# Substitutions in a minibinder against an FHA domain-containing protein

The binder covers a surface of strands and adjoining loops on an FHA domain-containing protein from Pseudomonadota. One target strand offers its backbone for pairing, with hydrophobic side chains alongside and an aspartate at one end.

Target sequence: MASIIQLVDGVIANRFEIPESGLKFGRTSANTVLIDDLAVSSEHAQITLNKDERGHRQYILRDMHSTNGSFINEQRVEEQRLMHKDVVRIGWNNFTFIDEEQADIDMERTRQVKKSWIPGVYYSKD

Starting binder, 86 residues: QEVINMKIKGEQLLIIRNAGRVVEIGPDGTEYGARVILTIDKDAGTISFLLAFDKKVKVPKAVRRRMKRKARRAALRALREILAEQ

Computed backbone of the complex, before any changes:
Amino acid sequence: MASIIQLVDGVIANRFEIPESGLKFGRTSANTVLIDDLAVSSEHAQITLNKDERGHRQYILRDMHSTNGSFINEQRVEEQRLMHKDVVRIGWNNFTFIDEEQADIDMERTRQVKKSWIPGVYYSKD
Amino acid sequence: QEVINMKIKGEQLLIIRNAGRVVEIGPDGTEYGARVILTIDKDAGTISFLLAFDKKVKVPKAVRRRMKRKARRAALRALREILAEQ
């Protein structure tokens, strides 16, 4: 099981589990992660789940021929396996890939809306 | 949860919306700017916003509070726009 997260000043602002069906990133509603960012293509990138020859889960980031490209740790990729703590950039948005089986960090859903000292912010759903 | 039982159509699990930019001037005239990012997590049933600051600088507490208030209003406006698109 794996997640993508947004970090603000070292604190988890949002955490989203990657379903077995994967994630599709893009500017249109056909995507499971809809990103309203002018630097993001209509169908920009996807993360898919595969099992290797020994049945271990692997997550693959694939660029879907986007205008601006997809990046892992600031290197442009067309297709690449995600590793724990890789930073994925899509347009102006950064997501950190967390492999839950290798994570030492206790990541709970409540941290998605934490206040932070500097910078960053929290939300209220009130 | 009880606030949000909204009908956002489609197969999206997450909607990340640029809700605009907020700016504040500190006591010494320093300008602080940030993008407001609204996130709707339909699976968790949560709505959140965050500030993505233009610069890595320490933001005075009072300035941060004012920016949060502006950001909340911007996020709520963006949410209403999303609901109207349904």

All structures and effects on binding described here come from computation, not experiment. Each mutant is made from and compared with the template, the best design up to that point.

## Leucine 14 to valine

Leu14, in the binder's first strand, lies against target Phe16 and Val33 and pairs with the backbone of Thr32 and Leu34. Our model suggests that valine hinders recognition of the target. No reliable pose emerges; the shorter, branched side chain may fill this hydrophobic site poorly.

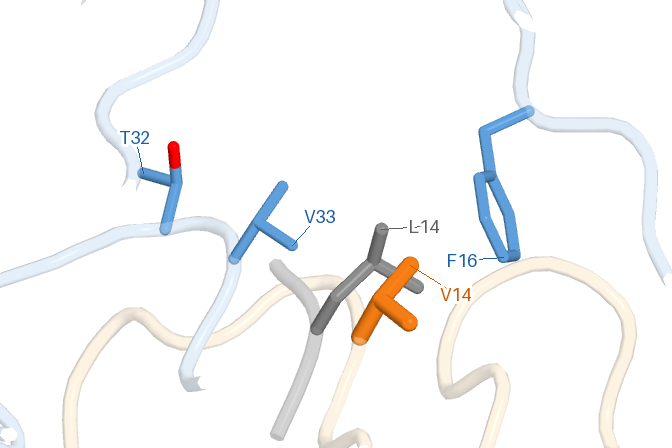
Leucine 14 to valine near target Phe16, Thr32 and Val33, with the old side chain gray, the new one orange and the target blue. Here and below, any dashes link polar atoms that lie close in one sampled model; the text follows the consensus of the predictions, so the two can differ.

## Arginine 17 to glutamate

Binder Arg17 forms a salt bridge with target Asp36. The binder bearing glutamate is predicted to underperform the template. Its placement is uncertain, but exchanging an attractive pair for two negative charges is a likely cause.

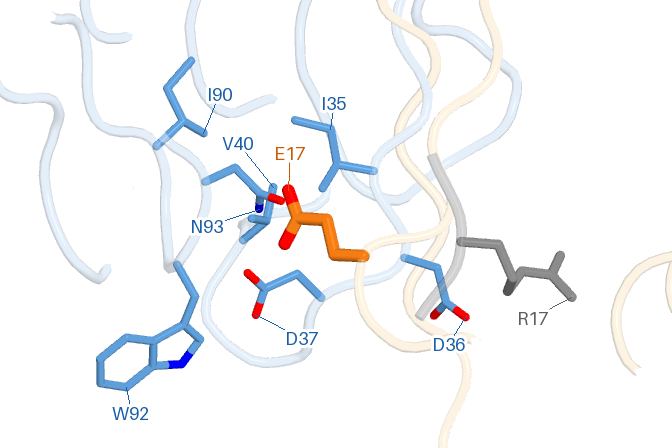
Arginine 17 to glutamate, overlaid on the template pose near target Asp36 and Asp37.

## Aspartate 43 to glutamine

Asp43, in a binder loop, makes no consistent target contact. Relative to the template, glutamine is predicted to favor complex formation strongly, and it is carried forward. Gln43 rests against target Phe16 and Glu17 and hydrogen-bonds to the Glu17 backbone. The binder shifts, bringing its Leu13 onto target Phe16 and its Thr39 and Asp41 onto target Asn14. The longer, neutral side chain probably reaches a site where aspartate is too short or is repelled.

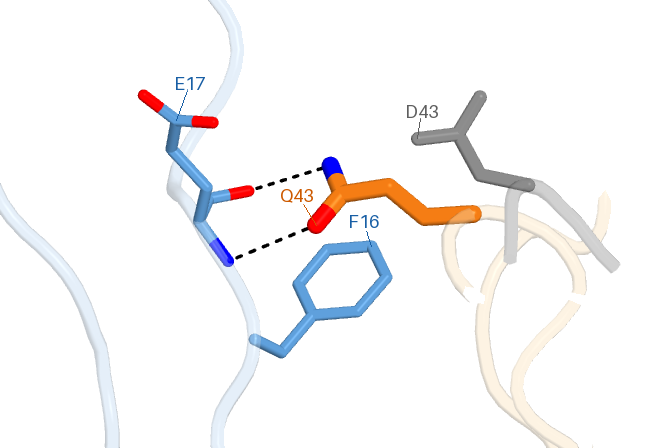
Aspartate 43 to glutamine beside target Phe16 and Glu17.

## Aspartate 41 to glutamate

Asp41, in the binder's second strand, hydrogen-bonds to target Asn14 and touches Phe16. With glutamate, modelled contact with the target should weaken. Glu41 touches both residues in a shifted pose but lacks the hydrogen bond, suggesting that the extra methylene misplaces the carboxylate.

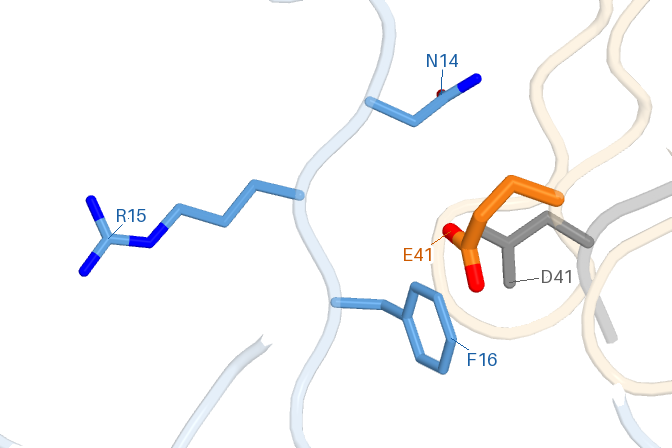
Aspartate 41 to glutamate beside target Asn14 and Phe16.

## Isoleucine 16 to tyrosine and threonine 39 to tyrosine

Binder Ile16 sits against target Gln6, Ile35 and Phe95, while binder Thr39 hydrogen-bonds to Gln6 and touches Asn14. Our model suggests that the two tyrosines severely hinder recognition. No dependable pose results, perhaps because two large rings crowd the space around target Gln6.

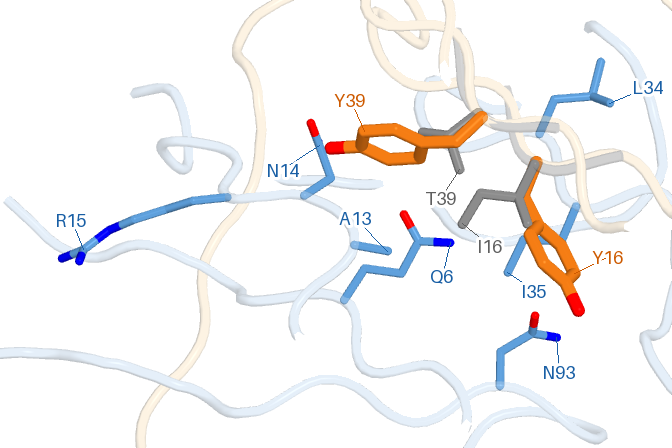
Tyrosines at positions 16 and 39, overlaid on the template pose near target Gln6, Asn14 and Ile35.

## Isoleucine 16 to histidine and aspartate 41 to methionine

This pair alters binder Ile16, beside target Ile35 and Phe95, and binder Asp41, the partner of target Asn14. The mutant is predicted to fall far below the template. It cannot be placed reliably; a polar ring in a hydrophobic site and a missing carboxylate could each contribute.

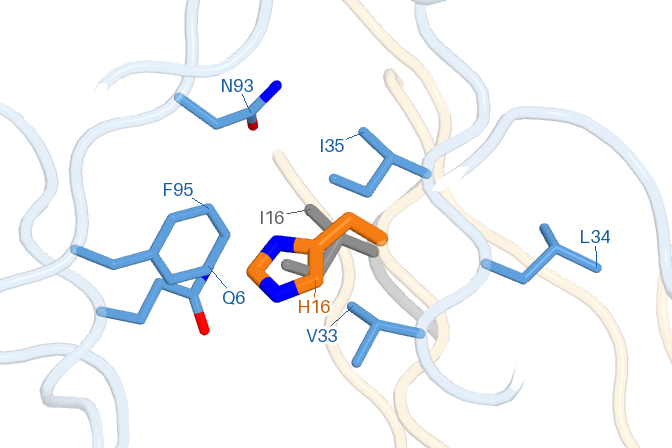
Isoleucine 16 to histidine, overlaid on the template pose near target Ile35 and Phe95.

## Isoleucine 16 to leucine

Here binder Ile16, which touches target Gln6, Ile35 and Phe95, becomes its isomer. In the model, leucine seems to disfavor complex formation. Leu16 keeps the backbone pairing and both hydrophobic partners but leaves Gln6, and the shifted binder loses contacts with target Ala13 and Asn14. Shape therefore appears to matter as well as hydrophobicity.

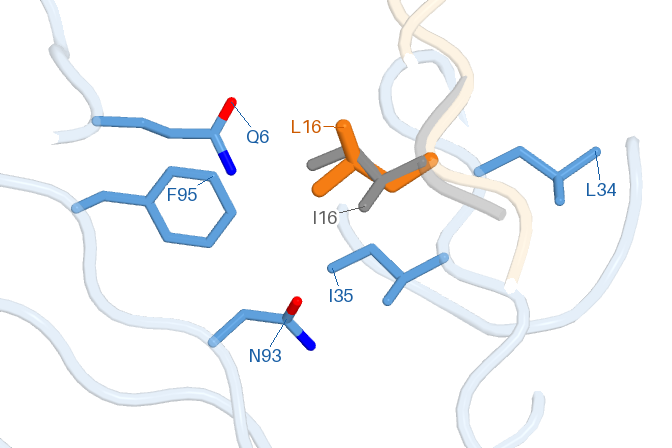
Isoleucine 16 to leucine among target Gln6, Ile35 and Phe95.

## Isoleucine 37 to arginine

Ile37, in the binder's second strand, only grazes target Gln6 and Val8. When arginine is introduced, binding is expected to weaken. Arg37 hydrogen-bonds to the backbone of target Trp92, but the pose moves and binder Asp41 loses its bond to target Asn14, apparently a poor trade.

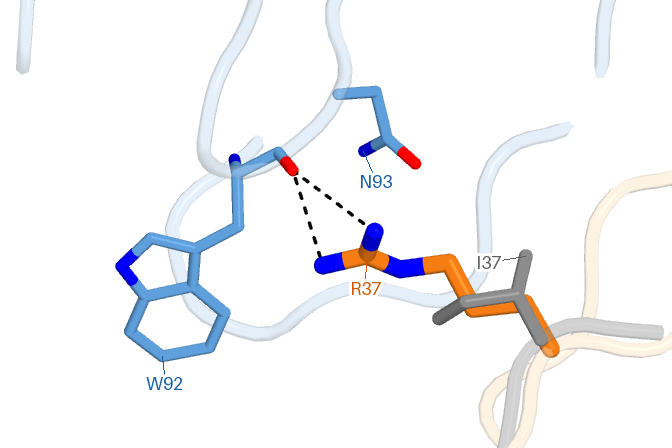
Isoleucine 37 to arginine near target Trp92 and Asn93, with the template overlaid on the mutant pose.

## Glutamine 12 to alanine

Binder loop residue Gln12 touches target Ser29 and Leu34 and hydrogen-bonds to the Ser29 backbone. Our model suggests that alanine enhances recognition, and it joins the template. Ala12 retains only the Leu34 contact, so the contacts do not explain the gain.

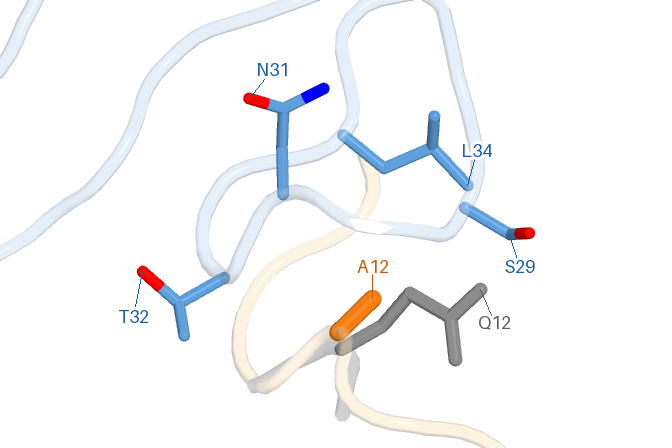
Glutamine 12 to alanine beside target Ser29 and Leu34.

## Glutamate 11 to lysine and glutamine 43 to asparagine

Binder Glu11 skims the target loop from Ser29 to Thr32, and binder Gln43 engages target Phe16 and Glu17. The binder bearing both substitutions is predicted to underperform the template. Lys11 remains peripheral, while Asn43 keeps Phe16 but loses Glu17, and the shifted binder's Asp41 leaves target Asn14. The shorter amide is the likelier cause, though it is not tested alone.

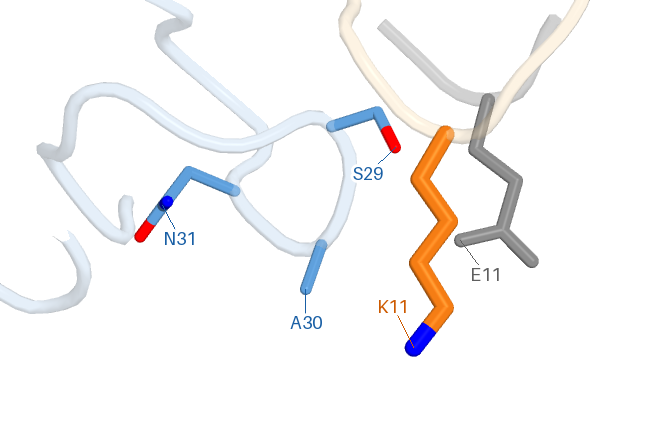
Glutamate 11 to lysine near target Ser29, Ala30 and Asn31, with the template overlaid on the mutant pose.

## Aspartate 41 to leucine and glutamine 43 to tryptophan

Binder Asp41 and Gln43 hydrogen-bond to target Asn14 and Glu17, respectively, and both touch Phe16. Relative to the template, the pair is predicted to disfavor complex formation sharply. No trustworthy pose is found; hydrophobic bulk presumably cannot replace those polar bonds.

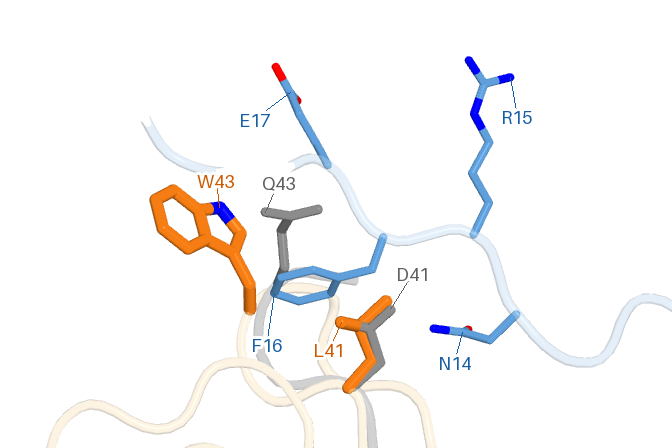
Aspartate 41 to leucine and glutamine 43 to tryptophan, overlaid on the template pose along target Asn14 to Glu17.

## Isoleucine 15 to threonine and glutamine 43 to asparagine

Binder Ile15 lies on target Leu34, and binder Gln43 on target Phe16 and Glu17. With both substitutions, computed binding should weaken greatly. Thr15 still meets Leu34, but Asn43 has no stable contact, and the shifted binder loses its Asp41 bond to target Asn14. Shorter reach at 43 and less hydrophobic surface at 15 may compound each other.

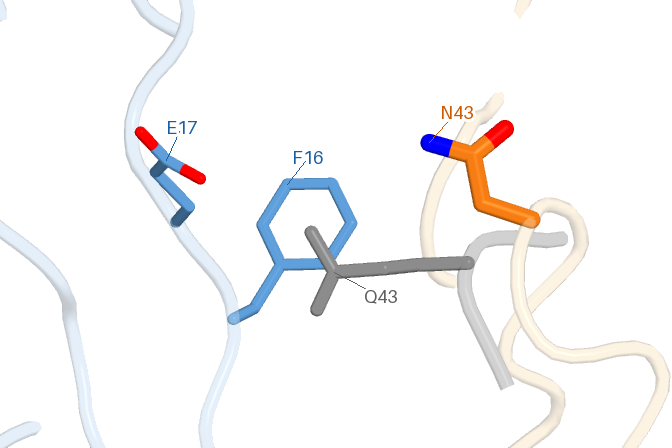
Glutamine 43 to asparagine beside target Phe16 and Glu17.

## Glutamate 11 to lysine and leucine 50 to alanine

Binder Glu11 lies at the rim, while Leu50, in the binder's third strand, touches target Val8 and Ala13. Our model suggests that the pair enhances recognition, and both substitutions are carried forward. Lys11 now meets target Thr32, and Ala50 keeps only Val8. The added loop contact or an easier fit over Val8 could be responsible; the two cannot be separated.

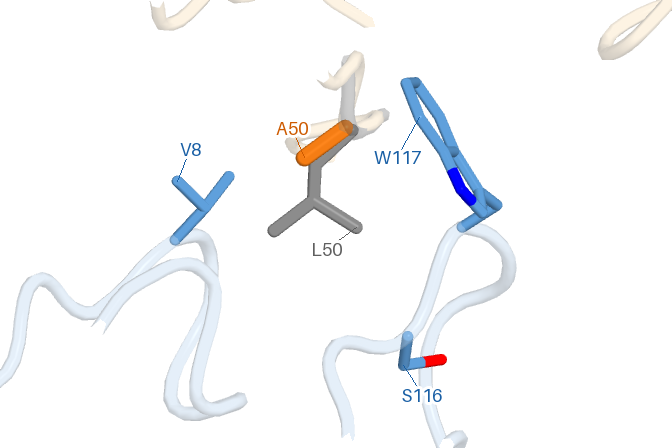
Leucine 50 to alanine near target Val8, with the template overlaid on the mutant pose.

## Alanine 50 to arginine and phenylalanine 53 to leucine

Binder Ala50 touches target Val8, and the backbone of binder Phe53 hydrogen-bonds to target Asp9. The mutant is predicted to trail the template. Arg50 still meets Val8, but Leu53 has no lasting contact, and binder Ile16 and Thr39 lose interactions with target Gln6. Either substitution could drive the accompanying shift in pose.

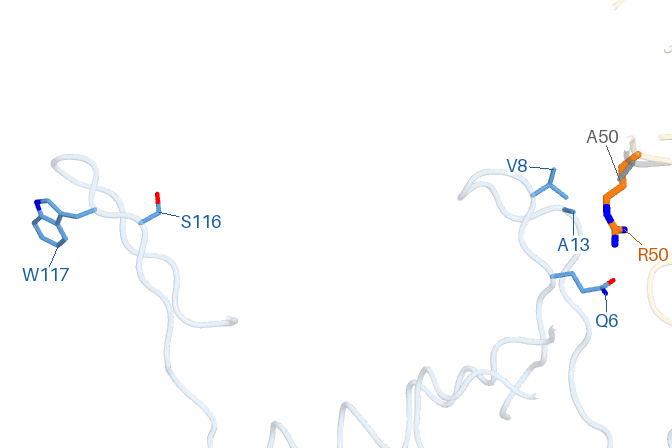
Alanine 50 to arginine near target Gln6, Val8 and Ala13.

## Isoleucine 16 to tryptophan and threonine 39 to phenylalanine

Binder Ile16 and Thr39 both contact target Gln6, the latter through a hydrogen bond. In the model, the aromatic pair seems to disfavor complex formation strongly. Trp16 adds target Val33 and Asn93 and a bond to Gln6, and Phe39 adds target Ala13, yet binder Lys11, Ile37 and Asp41 each lose an interaction. The rings probably gain their contacts by displacing the binder.

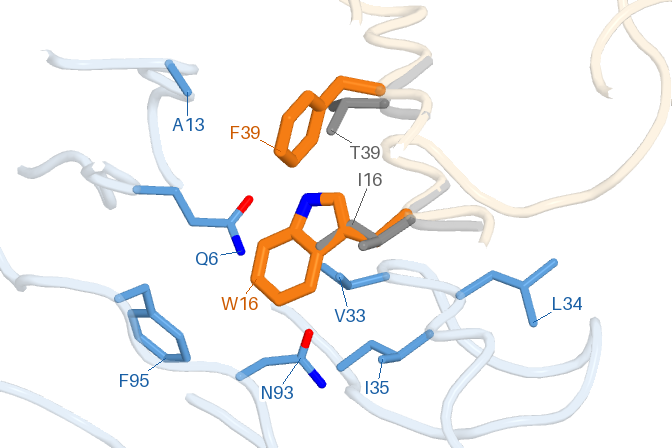
Isoleucine 16 to tryptophan and threonine 39 to phenylalanine near target Gln6, Ala13 and Phe95.

## Alanine 50 to valine and alanine 52 to tyrosine

Binder Ala50 rests on target Val8, and binder Ala52 brushes Val8 and Asp9. When both are enlarged, contact with the target is expected to weaken. Both new side chains meet Val8, but binder Ile37 leaves it and packing around target Gln6 is lost, suggesting that the added bulk pushes the sheet aside.

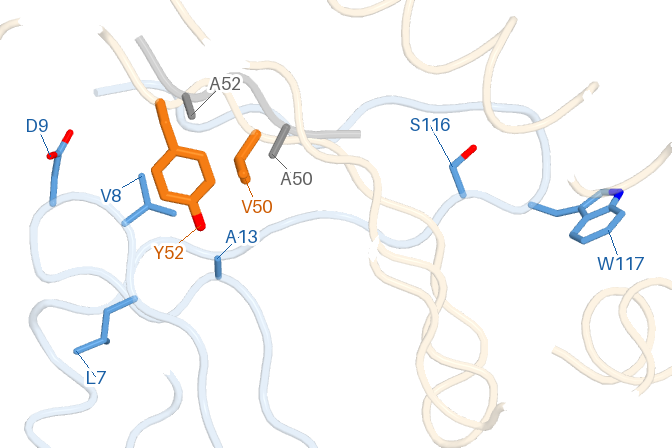
Alanine 50 to valine and alanine 52 to tyrosine near target Val8 and Asp9.

## Isoleucine 16 to asparagine

This substitution puts an amide where binder Ile16 meets target Gln6, Ile35 and Phe95. Our model suggests that it greatly hinders recognition. Asn16 keeps the backbone pairing and hydrogen-bonds to Gln6 in a shifted pose, but loses Ile35 and Phe95. One polar bond seems unable to replace that hydrophobic packing.

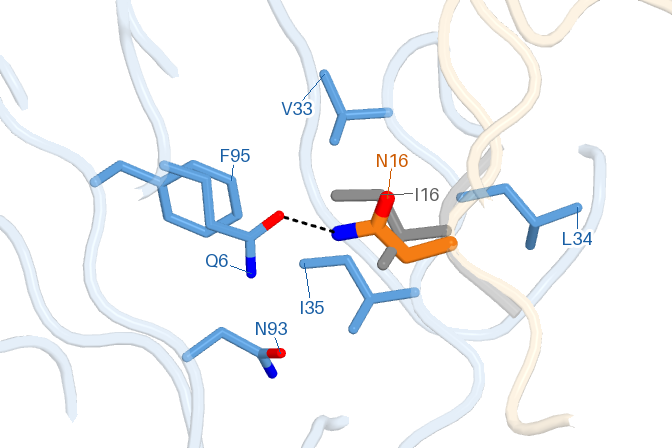
Isoleucine 16 to asparagine among target Gln6, Ile35 and Phe95.

## Alanine 12 to leucine

Binder Ala12 touches only target Leu34. The binder bearing leucine is predicted to underperform the template. Leu12 also reaches target Ser29, as glutamine does, and the pose moves. Both larger residues rank below alanine, so this loop may fit best with a small side chain.

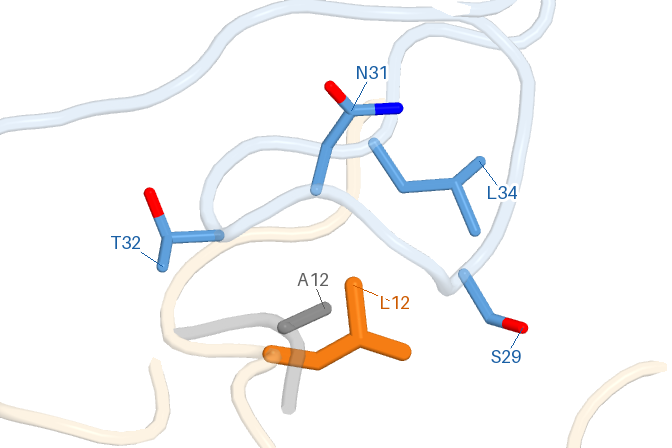
Alanine 12 to leucine beside target Ser29 and Leu34.

## Isoleucine 16 to tyrosine and threonine 46 to asparagine

Binder Ile16 contacts target Gln6, Ile35 and Phe95, whereas binder Thr46 scarcely reaches target Asn14. Relative to the template, the pair is predicted to disfavor complex formation. Tyr16 trades target Ile35 for Val33, Asn46 stays marginal, and binder Thr39 loses Gln6 as the pose shifts. The ring is the likelier cause, consistent with the other mutants at 16.

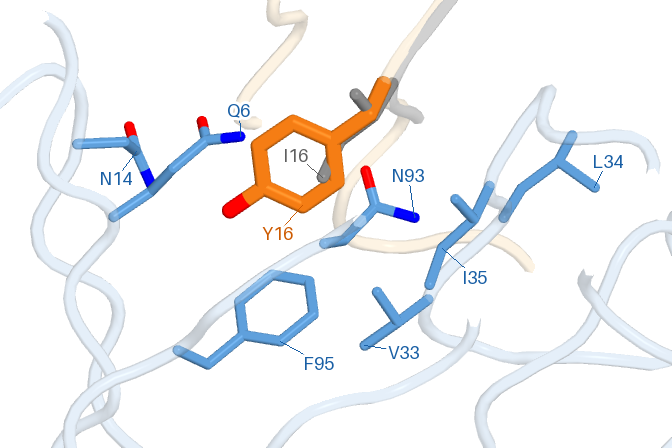
Isoleucine 16 to tyrosine among target Gln6, Val33, Ile35 and Phe95.

## What the target wants from a binder

The best design is predicted to bind far better than the start. It carries glutamate 11 to lysine, glutamine 12 to alanine, aspartate 43 to glutamine and leucine 50 to alanine.

Final sequence: QEVINMKIKGKALLIIRNAGRVVEIGPDGTEYGARVILTIDKQAGTISFALAFDKKVKVPKAVRRRMKRKARRAALRALREILAEQ

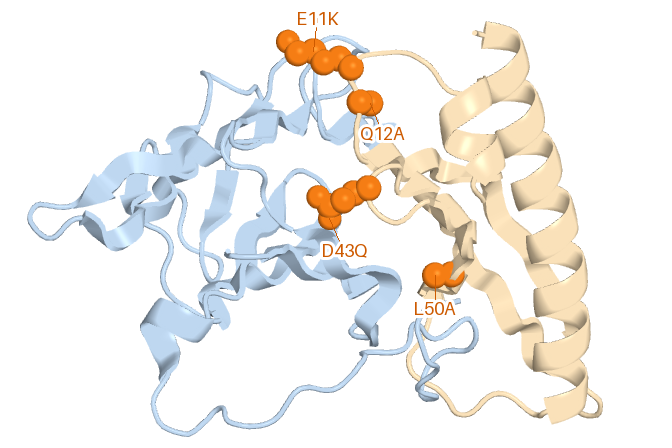
The final complex, with the target pale blue, the binder pale orange and the substituted side chains as orange spheres.

The predictions favor a binder strand paired with the target backbone from Thr32 to Asp36. Along it, binder Leu14 covers target Phe16 and Val33, binder Ile15 covers Leu34, and binder Arg17 complements Asp36. Position 16 prefers isoleucine against target Ile35 and Phe95: every mutant replacing it ranks lower, even with leucine.

Beside this core, the model favors polar side chains of the right length, with binder Thr39, Asp41 and Gln43 bonding to target Gln6, Asn14 and the Glu17 backbone, respectively. Alanine is favored at binder position 12, and at 50 in combination with Lys11. The predictions argue against negative charge at 17, aromatic bulk at 16 and 39, and hydrophobic replacement of 41 and 43. They also argue against adding a local contact at the cost of shifting the binder away from target Gln6 or Asn14.